Sequence changes in a nanobody designed against a stress responsive A/B barrel domain

The target was the stress responsive A/B barrel domain from Pseudomonadota.

Target sequence: MIRHIVMWQVRGDTAQEKRISGERVKEAFEGLRGRIPGMRHLEIGIDTSTVDYACDVVLVSDFESREALEAYANHPEHLRVRQQLGDVRTARYQVDYEVSQPITSSLVSSVSPAAEASDANA

Starting nanobody (VHH), numbered sequentially along the chain: EVQLVESGGGLVQAGGSLRLSCAASGFTFSNPLDYWYRQAPGKQRVVVASILINGGAYYSNSVKGRFTISRDNAKNTVYLQMNSLKPEDTAVYYCAREEVKGALITLHWGQGTQVTVSS

In silico complex, binder last:
Amino acid sequence: MIRHIVMWQVRGDTAQEKRISGERVKEAFEGLRGRIPGMRHLEIGIDTSTVDYACDVVLVSDFESREALEAYANHPEHLRVRQQLGDVRTARYQVDYEVSQPITSSLVSSVSPAAEASDANA
Amino acid sequence: EVQLVESGGGLVQAGGSLRLSCAASGFTFSNPLDYWYRQAPGKQRVVVASILINGGAYYSNSVKGRFTISRDNAKNTVYLQMNSLKPEDTAVYYCAREEVKGALITLHWGQGTQVTVSS
Repeated sequence: MIRHIVMWQVRGDTAQEKRISGERVKEAFEGLRGRIPGMRHLEIGIDTSTVDYACDVVLVSDFESREALEAYANHPEHLRVRQQLGDVRTARYQVDYEVSQPITSSLVSSVSPAAEASDANA
Repeated sequence: EVQLVESGGGLVQAGGSLRLSCAASGFTFSNPLDYWYRQAPGKQRVVVASILINGGAYYSNSVKGRFTISRDNAKNTVYLQMNSLKPEDTAVYYCAREEVKGALITLHWGQGTQVTVSS
């Protein structure tokens, strides 16, 4: 399983403008939920730290395989998100690494495989 | 140092066709995503179409089925074939290219080419 983490800086001359830009990024990526094959986790956060060296927005995601991550890079829905965002993102930093387990949201009950069923037919 | 130059704009009657070209220079390709934007008078600049280096293309709903974006990597040129033109397609058309250099994402713009569709 590959954990794919991306941090962005976004357009804005004021904290309010940056917050608006960050919320646009978050909304656009939230639209990918359930639409990307092999994506097991999707989380978008907006920075609240207020330090000078912080990025503005983070994406944390898990992919079943390296192939699933590569397919995501060229996926039609991902391209649509890039098209929607235009020049809102001004810098990008990325870390990808292997993990043996998906992100657990903390409460132990979430380890369940169960799943659900949903479309995961798989 | 990146330069984008549009051409092919002009005046055309409704129902007609135009082909826009965008010649790029001063680039190293790392993962180009190329766009055509347009800006109608008094409105914000909006995306019309985009294309990945592998040829994957996307269109706004207002042009889907009428416009075709394409690229010639040997000539470092992106095209927009515009068919069945309508008066509401009247705008300045801009090409743009996303460049990722280290941590920076920069969107480079051309100067724009006017397209006018008369009824």

All structures and binding effects were computed, not measured.

The first candidate carried Y35R in binder CDR1, and predicted binding was down against the starting design. Y35 had rested against target Q83, whereas the arginine variant could not be placed reliably on the target. A positive charge may have been unwelcome beside a target helix already bearing R80 and R82. The change was dropped.

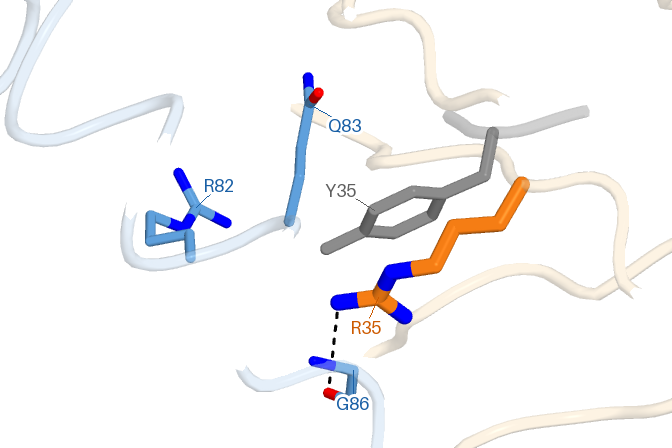
Binder Y35R with target R82, Q83 and G86, with the old side chain in gray, the new one in orange and target residues in blue. Here and below, any dashes link polar atoms that lie close in one sampled model; a bond that most other predictions lack is treated as absent in the text.

S50F, in CDR2, rendered the binder less potent in prediction than the parent sequence, meaning the best design so far. The small serine had only grazed target L79 and Q83, and with phenylalanine no dependable complex emerged. There was probably too little room against the helix for a ring.

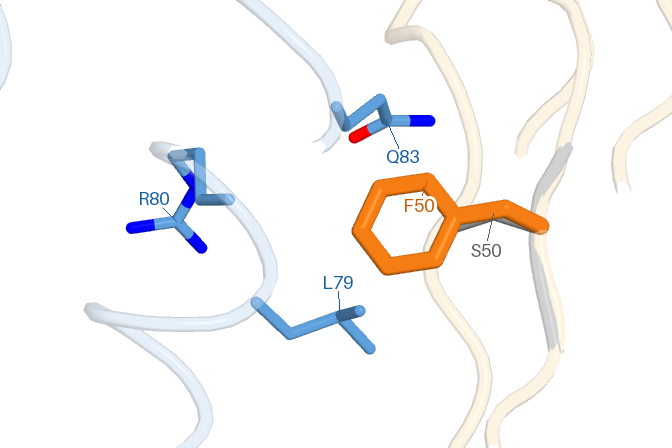
Binder S50F, overlaid on the earlier pose, with target L79, R80 and Q83.

With G56M/A103P, in CDR2 and CDR3, the binder was predicted to rank above the parent sequence. G56 had scarcely reached target L79, while methionine laid its nonpolar chain against both P76 and L79. P103 kept alanine's backbone hydrogen bond to target R92 and its contact with Y93. Added packing or a stiffer CDR3 could have been responsible, but the changes were not tested separately. Both were carried forward.

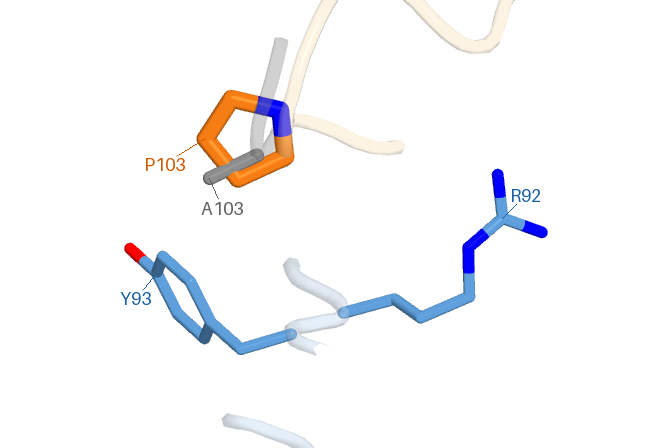
Binder A103P with target R92 and Y93.

The predicted outcome for Y58E/L107F, in CDR2 and CDR3, was a large gain over the parent sequence. Y58 had leaned on target Q83, whereas glutamate lay along L79, R80 and Q83 and formed a salt bridge with R80. F107 extended leucine's contact with target D87 to G86, and binder S50 gained a backbone hydrogen bond to target Q83. An acid plausibly suited the arginine-bearing helix, and a flat ring the exposed backbone at glycine. Both changes were kept.

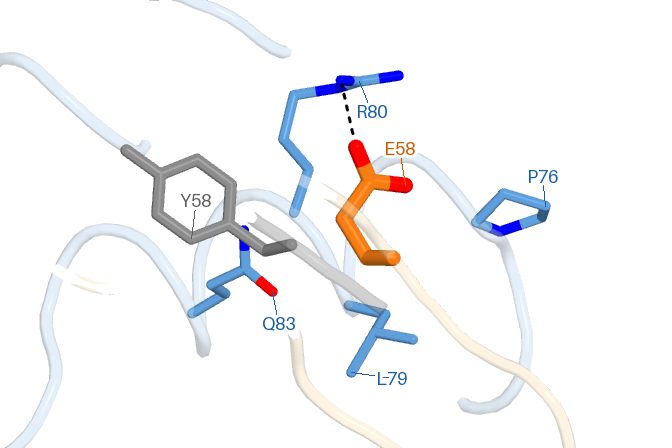
Binder Y58E with target P76, L79, R80 and Q83.

I105D, in CDR3, sent predicted binding far down from the parent sequence. Isoleucine had lain across target R89, T90, A91 and R92, with a backbone hydrogen bond to T90, but aspartate held no stable contact. Binder E58 also lost its packing against target R80, although binder E98 gained a salt bridge to target R89. A short, charged side chain apparently could not replace the nonpolar cover over this strand.

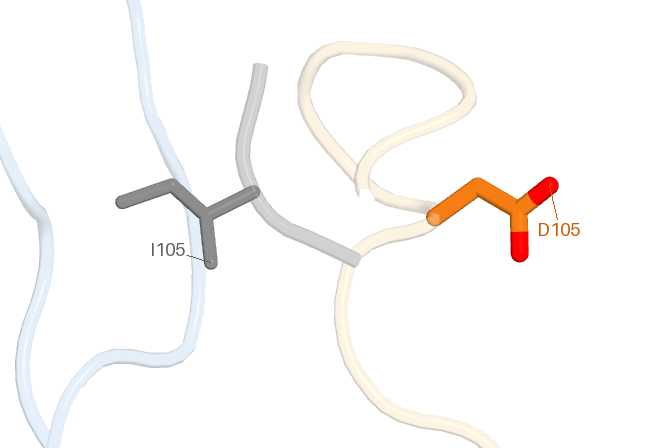
Binder I105D, with the old binder overlaid on the new pose and no target residue near enough to draw.

S50Y/E98L, in CDR2 and CDR3, rendered the modelled binder far less potent. In the parent sequence, S50 had hydrogen-bonded to target Q83 and E98 had formed a salt bridge with target R82. The candidate had no trustworthy bound arrangement. Crowding at position 50, removal of the charge at 98, or both could have caused this.

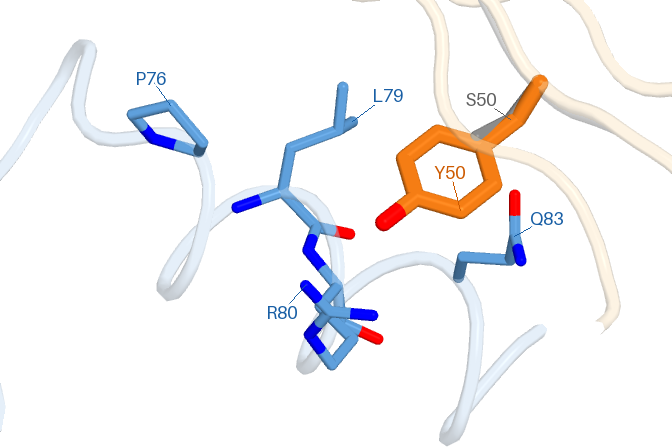
Binder S50Y, overlaid on the earlier pose, with target P76, L79, R80 and Q83.

With L104T in CDR3, the binder was expected to rank above the parent sequence. Leucine had brushed target T90, and threonine touched T90 and A91 just as lightly. Binder Y35 meanwhile lost its hydrogen bond to the target R82 backbone and its contact with Q83. The contacts did not explain the gain, and the change was retained.

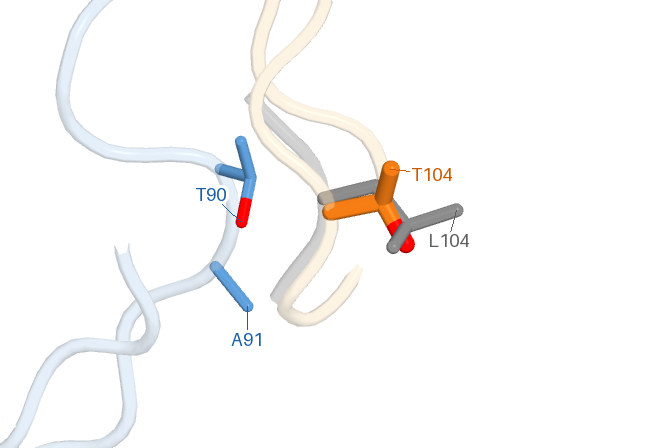
Binder L104T with target T90 and A91.

The computed outcome for I105Q, relative to the parent sequence, was a large loss. Isoleucine had covered target R89 through R92, and the glutamine variant yielded no convincing complex. Because neutral glutamine and charged aspartate both fared badly, the likelier problem was loss of the branched hydrophobic side chain rather than charge alone.

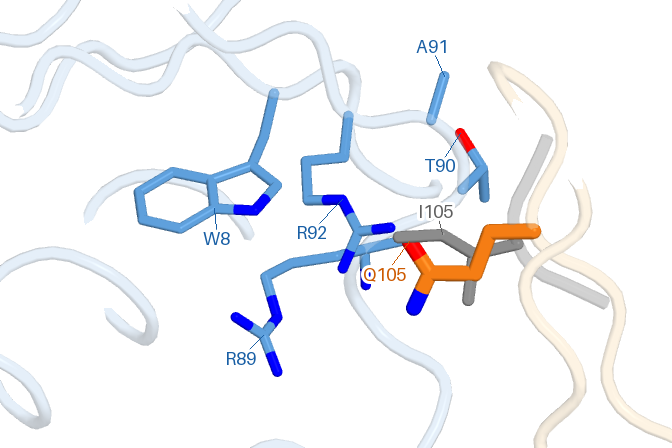
Binder I105Q, overlaid on the earlier pose, with target W8, R89, T90, A91 and R92.

L33F, in CDR1, brought predicted binding sharply down. Phenylalanine met target L79 and R82 as leucine had, but CDR2 suffered: S50 lost its backbone hydrogen bond to target Q83, M56 its packing against target P76, and E58 its packing against target L79. The larger ring may have wedged the helix away from that loop.

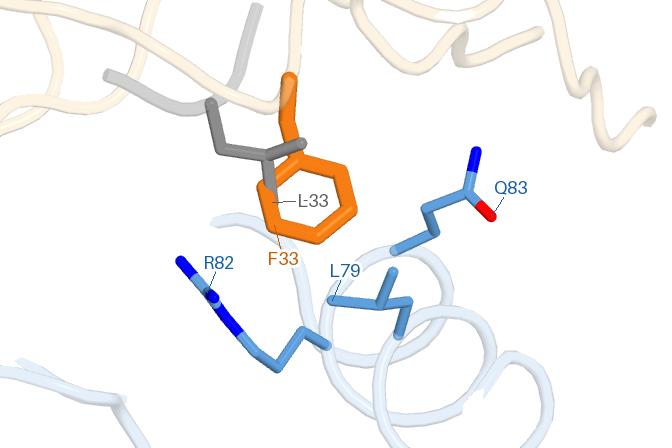
Binder L33F with target L79, R82 and Q83.

E58Y, which restored the original CDR2 residue, was predicted to render the binder much less potent. Tyrosine kept glutamate's contacts with target R80 and Q83 but not L79, and binder S50 lost its backbone hydrogen bond to target Q83. This reversion showed that E58 mattered in its own right. Its salt bridge was not evident in the model of this parent sequence, so fit may have counted alongside charge.

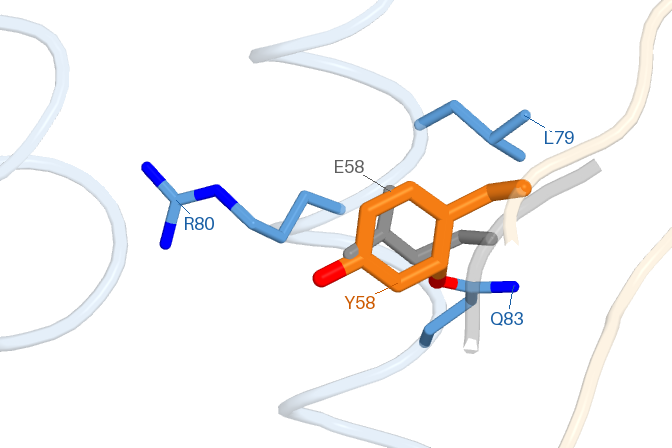
Binder E58Y with target L79, R80 and Q83.

With the CDR3 reversion F107L, the binder ranked far below the parent sequence in predicted binding. Leucine still reached target D87 but no longer G86, and binder S50 lost its hydrogen bonding and packing with target Q83. The ring therefore also mattered individually, perhaps by seating the binder so that CDR2 could engage the helix.

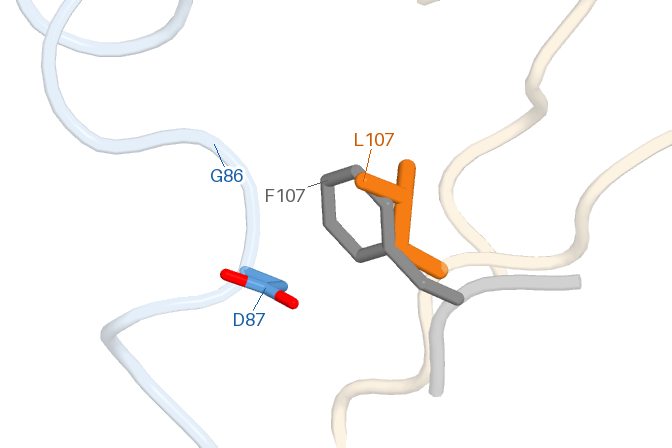
Binder F107L with target G86 and D87.

The modelled outcome for A57F in CDR2, compared with the parent sequence, was a heavy loss. Alanine had made only glancing contact with target L79, yet the candidate could not be positioned with confidence. Bulk between binder M56 and E58 may have disturbed the loop that presented them.

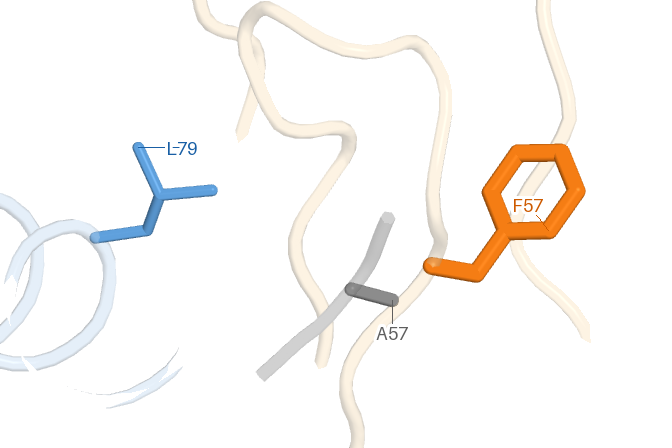
Binder A57F with target L79.

A57T/E58Y, both in CDR2, took computed binding steeply down. T57 skimmed target Q83 rather than L79, and Y58 kept only Q83 of glutamate's partners. Binder L33 exchanged target L79 for Q83, binder Y35 regained its contacts with target R82 and Q83, and framework residue V47 lost target Q83. Since E58Y alone had been very costly, the effect of threonine remained unresolved.

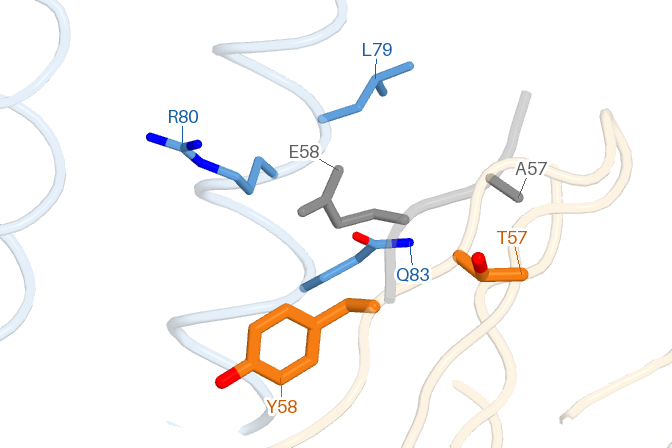
Binder A57T/E58Y with target L79, R80 and Q83.

E98D, in CDR3, rendered the binder less potent in prediction. Aspartate preserved the salt bridge with target R82, but binder S50 lost its backbone hydrogen bond to target Q83. Reaching the arginine with a shorter acid may have required a shift that strained contacts elsewhere.

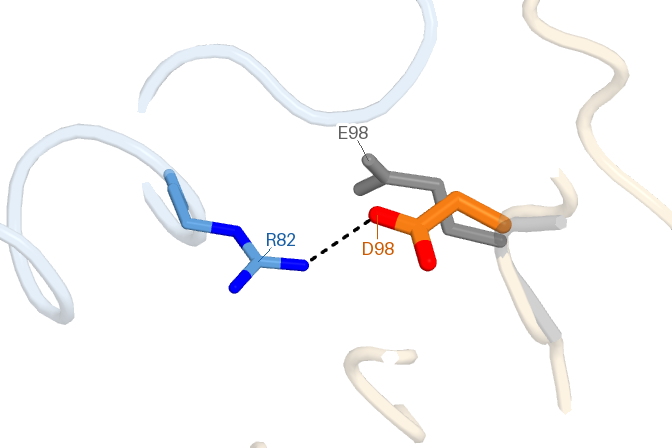
Binder E98D with target R82.

With F29S in CDR1, the binder was predicted to rank above the parent sequence. Neither residue made lasting contact with the target, so the interface offered no explanation, although an indirect effect on loop shape was possible. The change was carried forward.

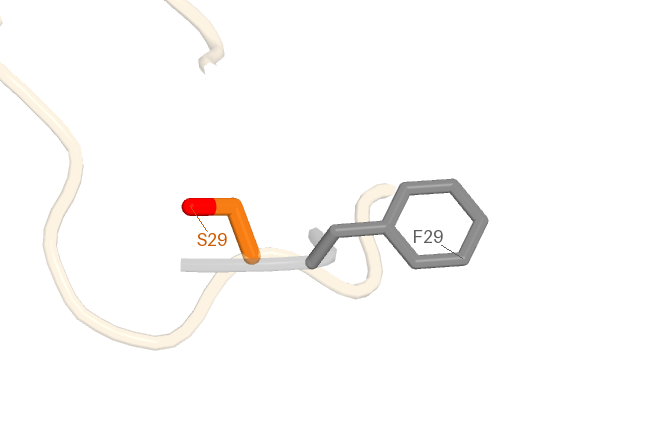
Binder F29S, with no target residue near enough to draw.

The predicted outcome for V100E in CDR3, set against the parent sequence, was a wash. Valine had no consistent partner, while glutamate formed a salt bridge with target R92. The cost of stripping water from the charges may have offset their attraction. The change was not kept.

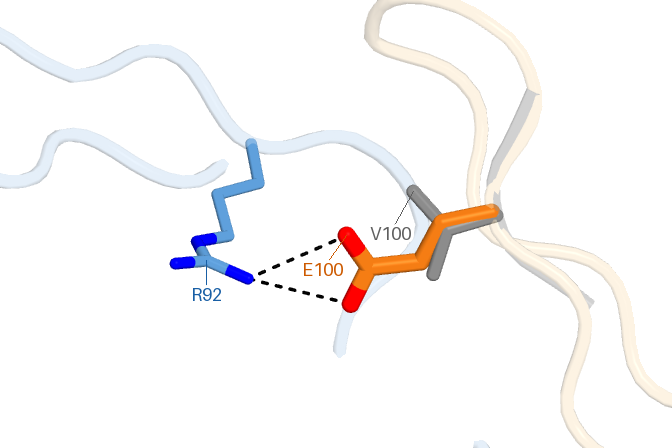
Binder V100E with target R92.

P103I/F107N, both in CDR3, left predicted binding far down from the parent sequence. P103 had engaged target R92 and Y93, whereas isoleucine lay against L69 and E70. N107 lost phenylalanine's hold on target G86 and D87 and found no stable replacement. Binder V47 also left target Q83, and binder M56 left target N74 and H75. The binder appeared to have shifted on the target, though neither change could be blamed alone.

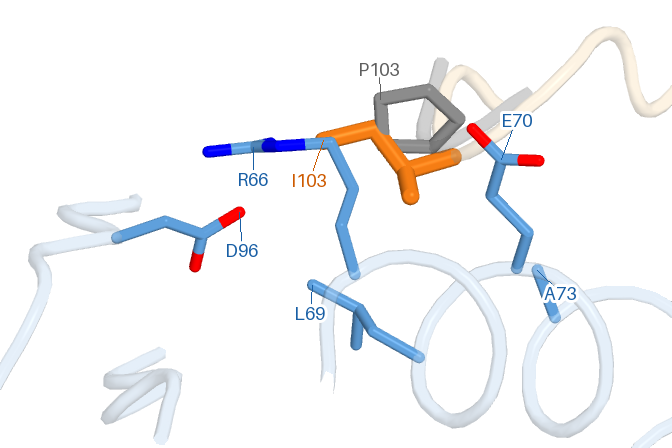
Binder P103I, with the old binder overlaid on the new pose, and target R66, L69, E70, A73 and D96.

The best design overall carried F29S/G56M/Y58E/A103P/L104T/L107F. Its predicted binding was far better than that of the starting design, and its interface was modelled with confidence.

Final sequence: EVQLVESGGGLVQAGGSLRLSCAASGFTSSNPLDYWYRQAPGKQRVVVASILINGMAEYSNSVKGRFTISRDNAKNTVYLQMNSLKPEDTAVYYCAREEVKGPTITFHWGQGTQVTVSS

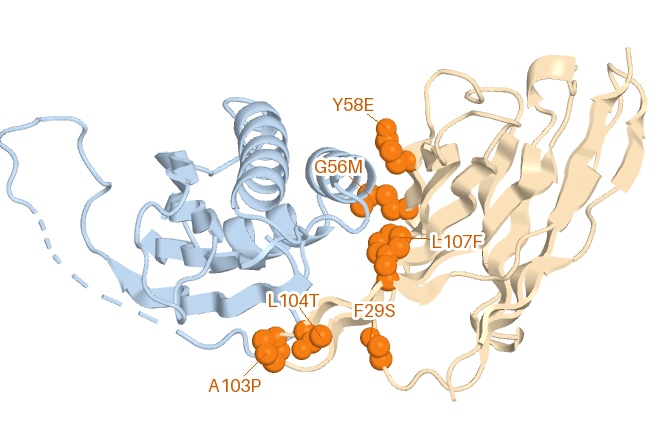
The whole final complex, with the target in pale blue, the binder in pale orange and side chains that differ from the start as orange spheres.

The predictions favored a binder that held the target helix around L79 to Q83, the loop at G86 and D87, and the strand from T90 to Y93. At the helix, they favored leucine at binder position 33, a small hydrogen-bonding serine at 50, and glutamate at both 58 and 98, the latter paired with target R82. Binder V47, L52 and M56 supplied further nonpolar packing. The loop was better served by an aromatic ring than by leucine at binder position 107. The strand called for hydrophobic isoleucine at 105, with backbone hydrogen bonds from binder positions 103 and 105. The predictions disfavored aromatic bulk at binder positions 33, 50, 57 and 58, arginine at 35, a shorter acid at 98, and polar side chains at 105.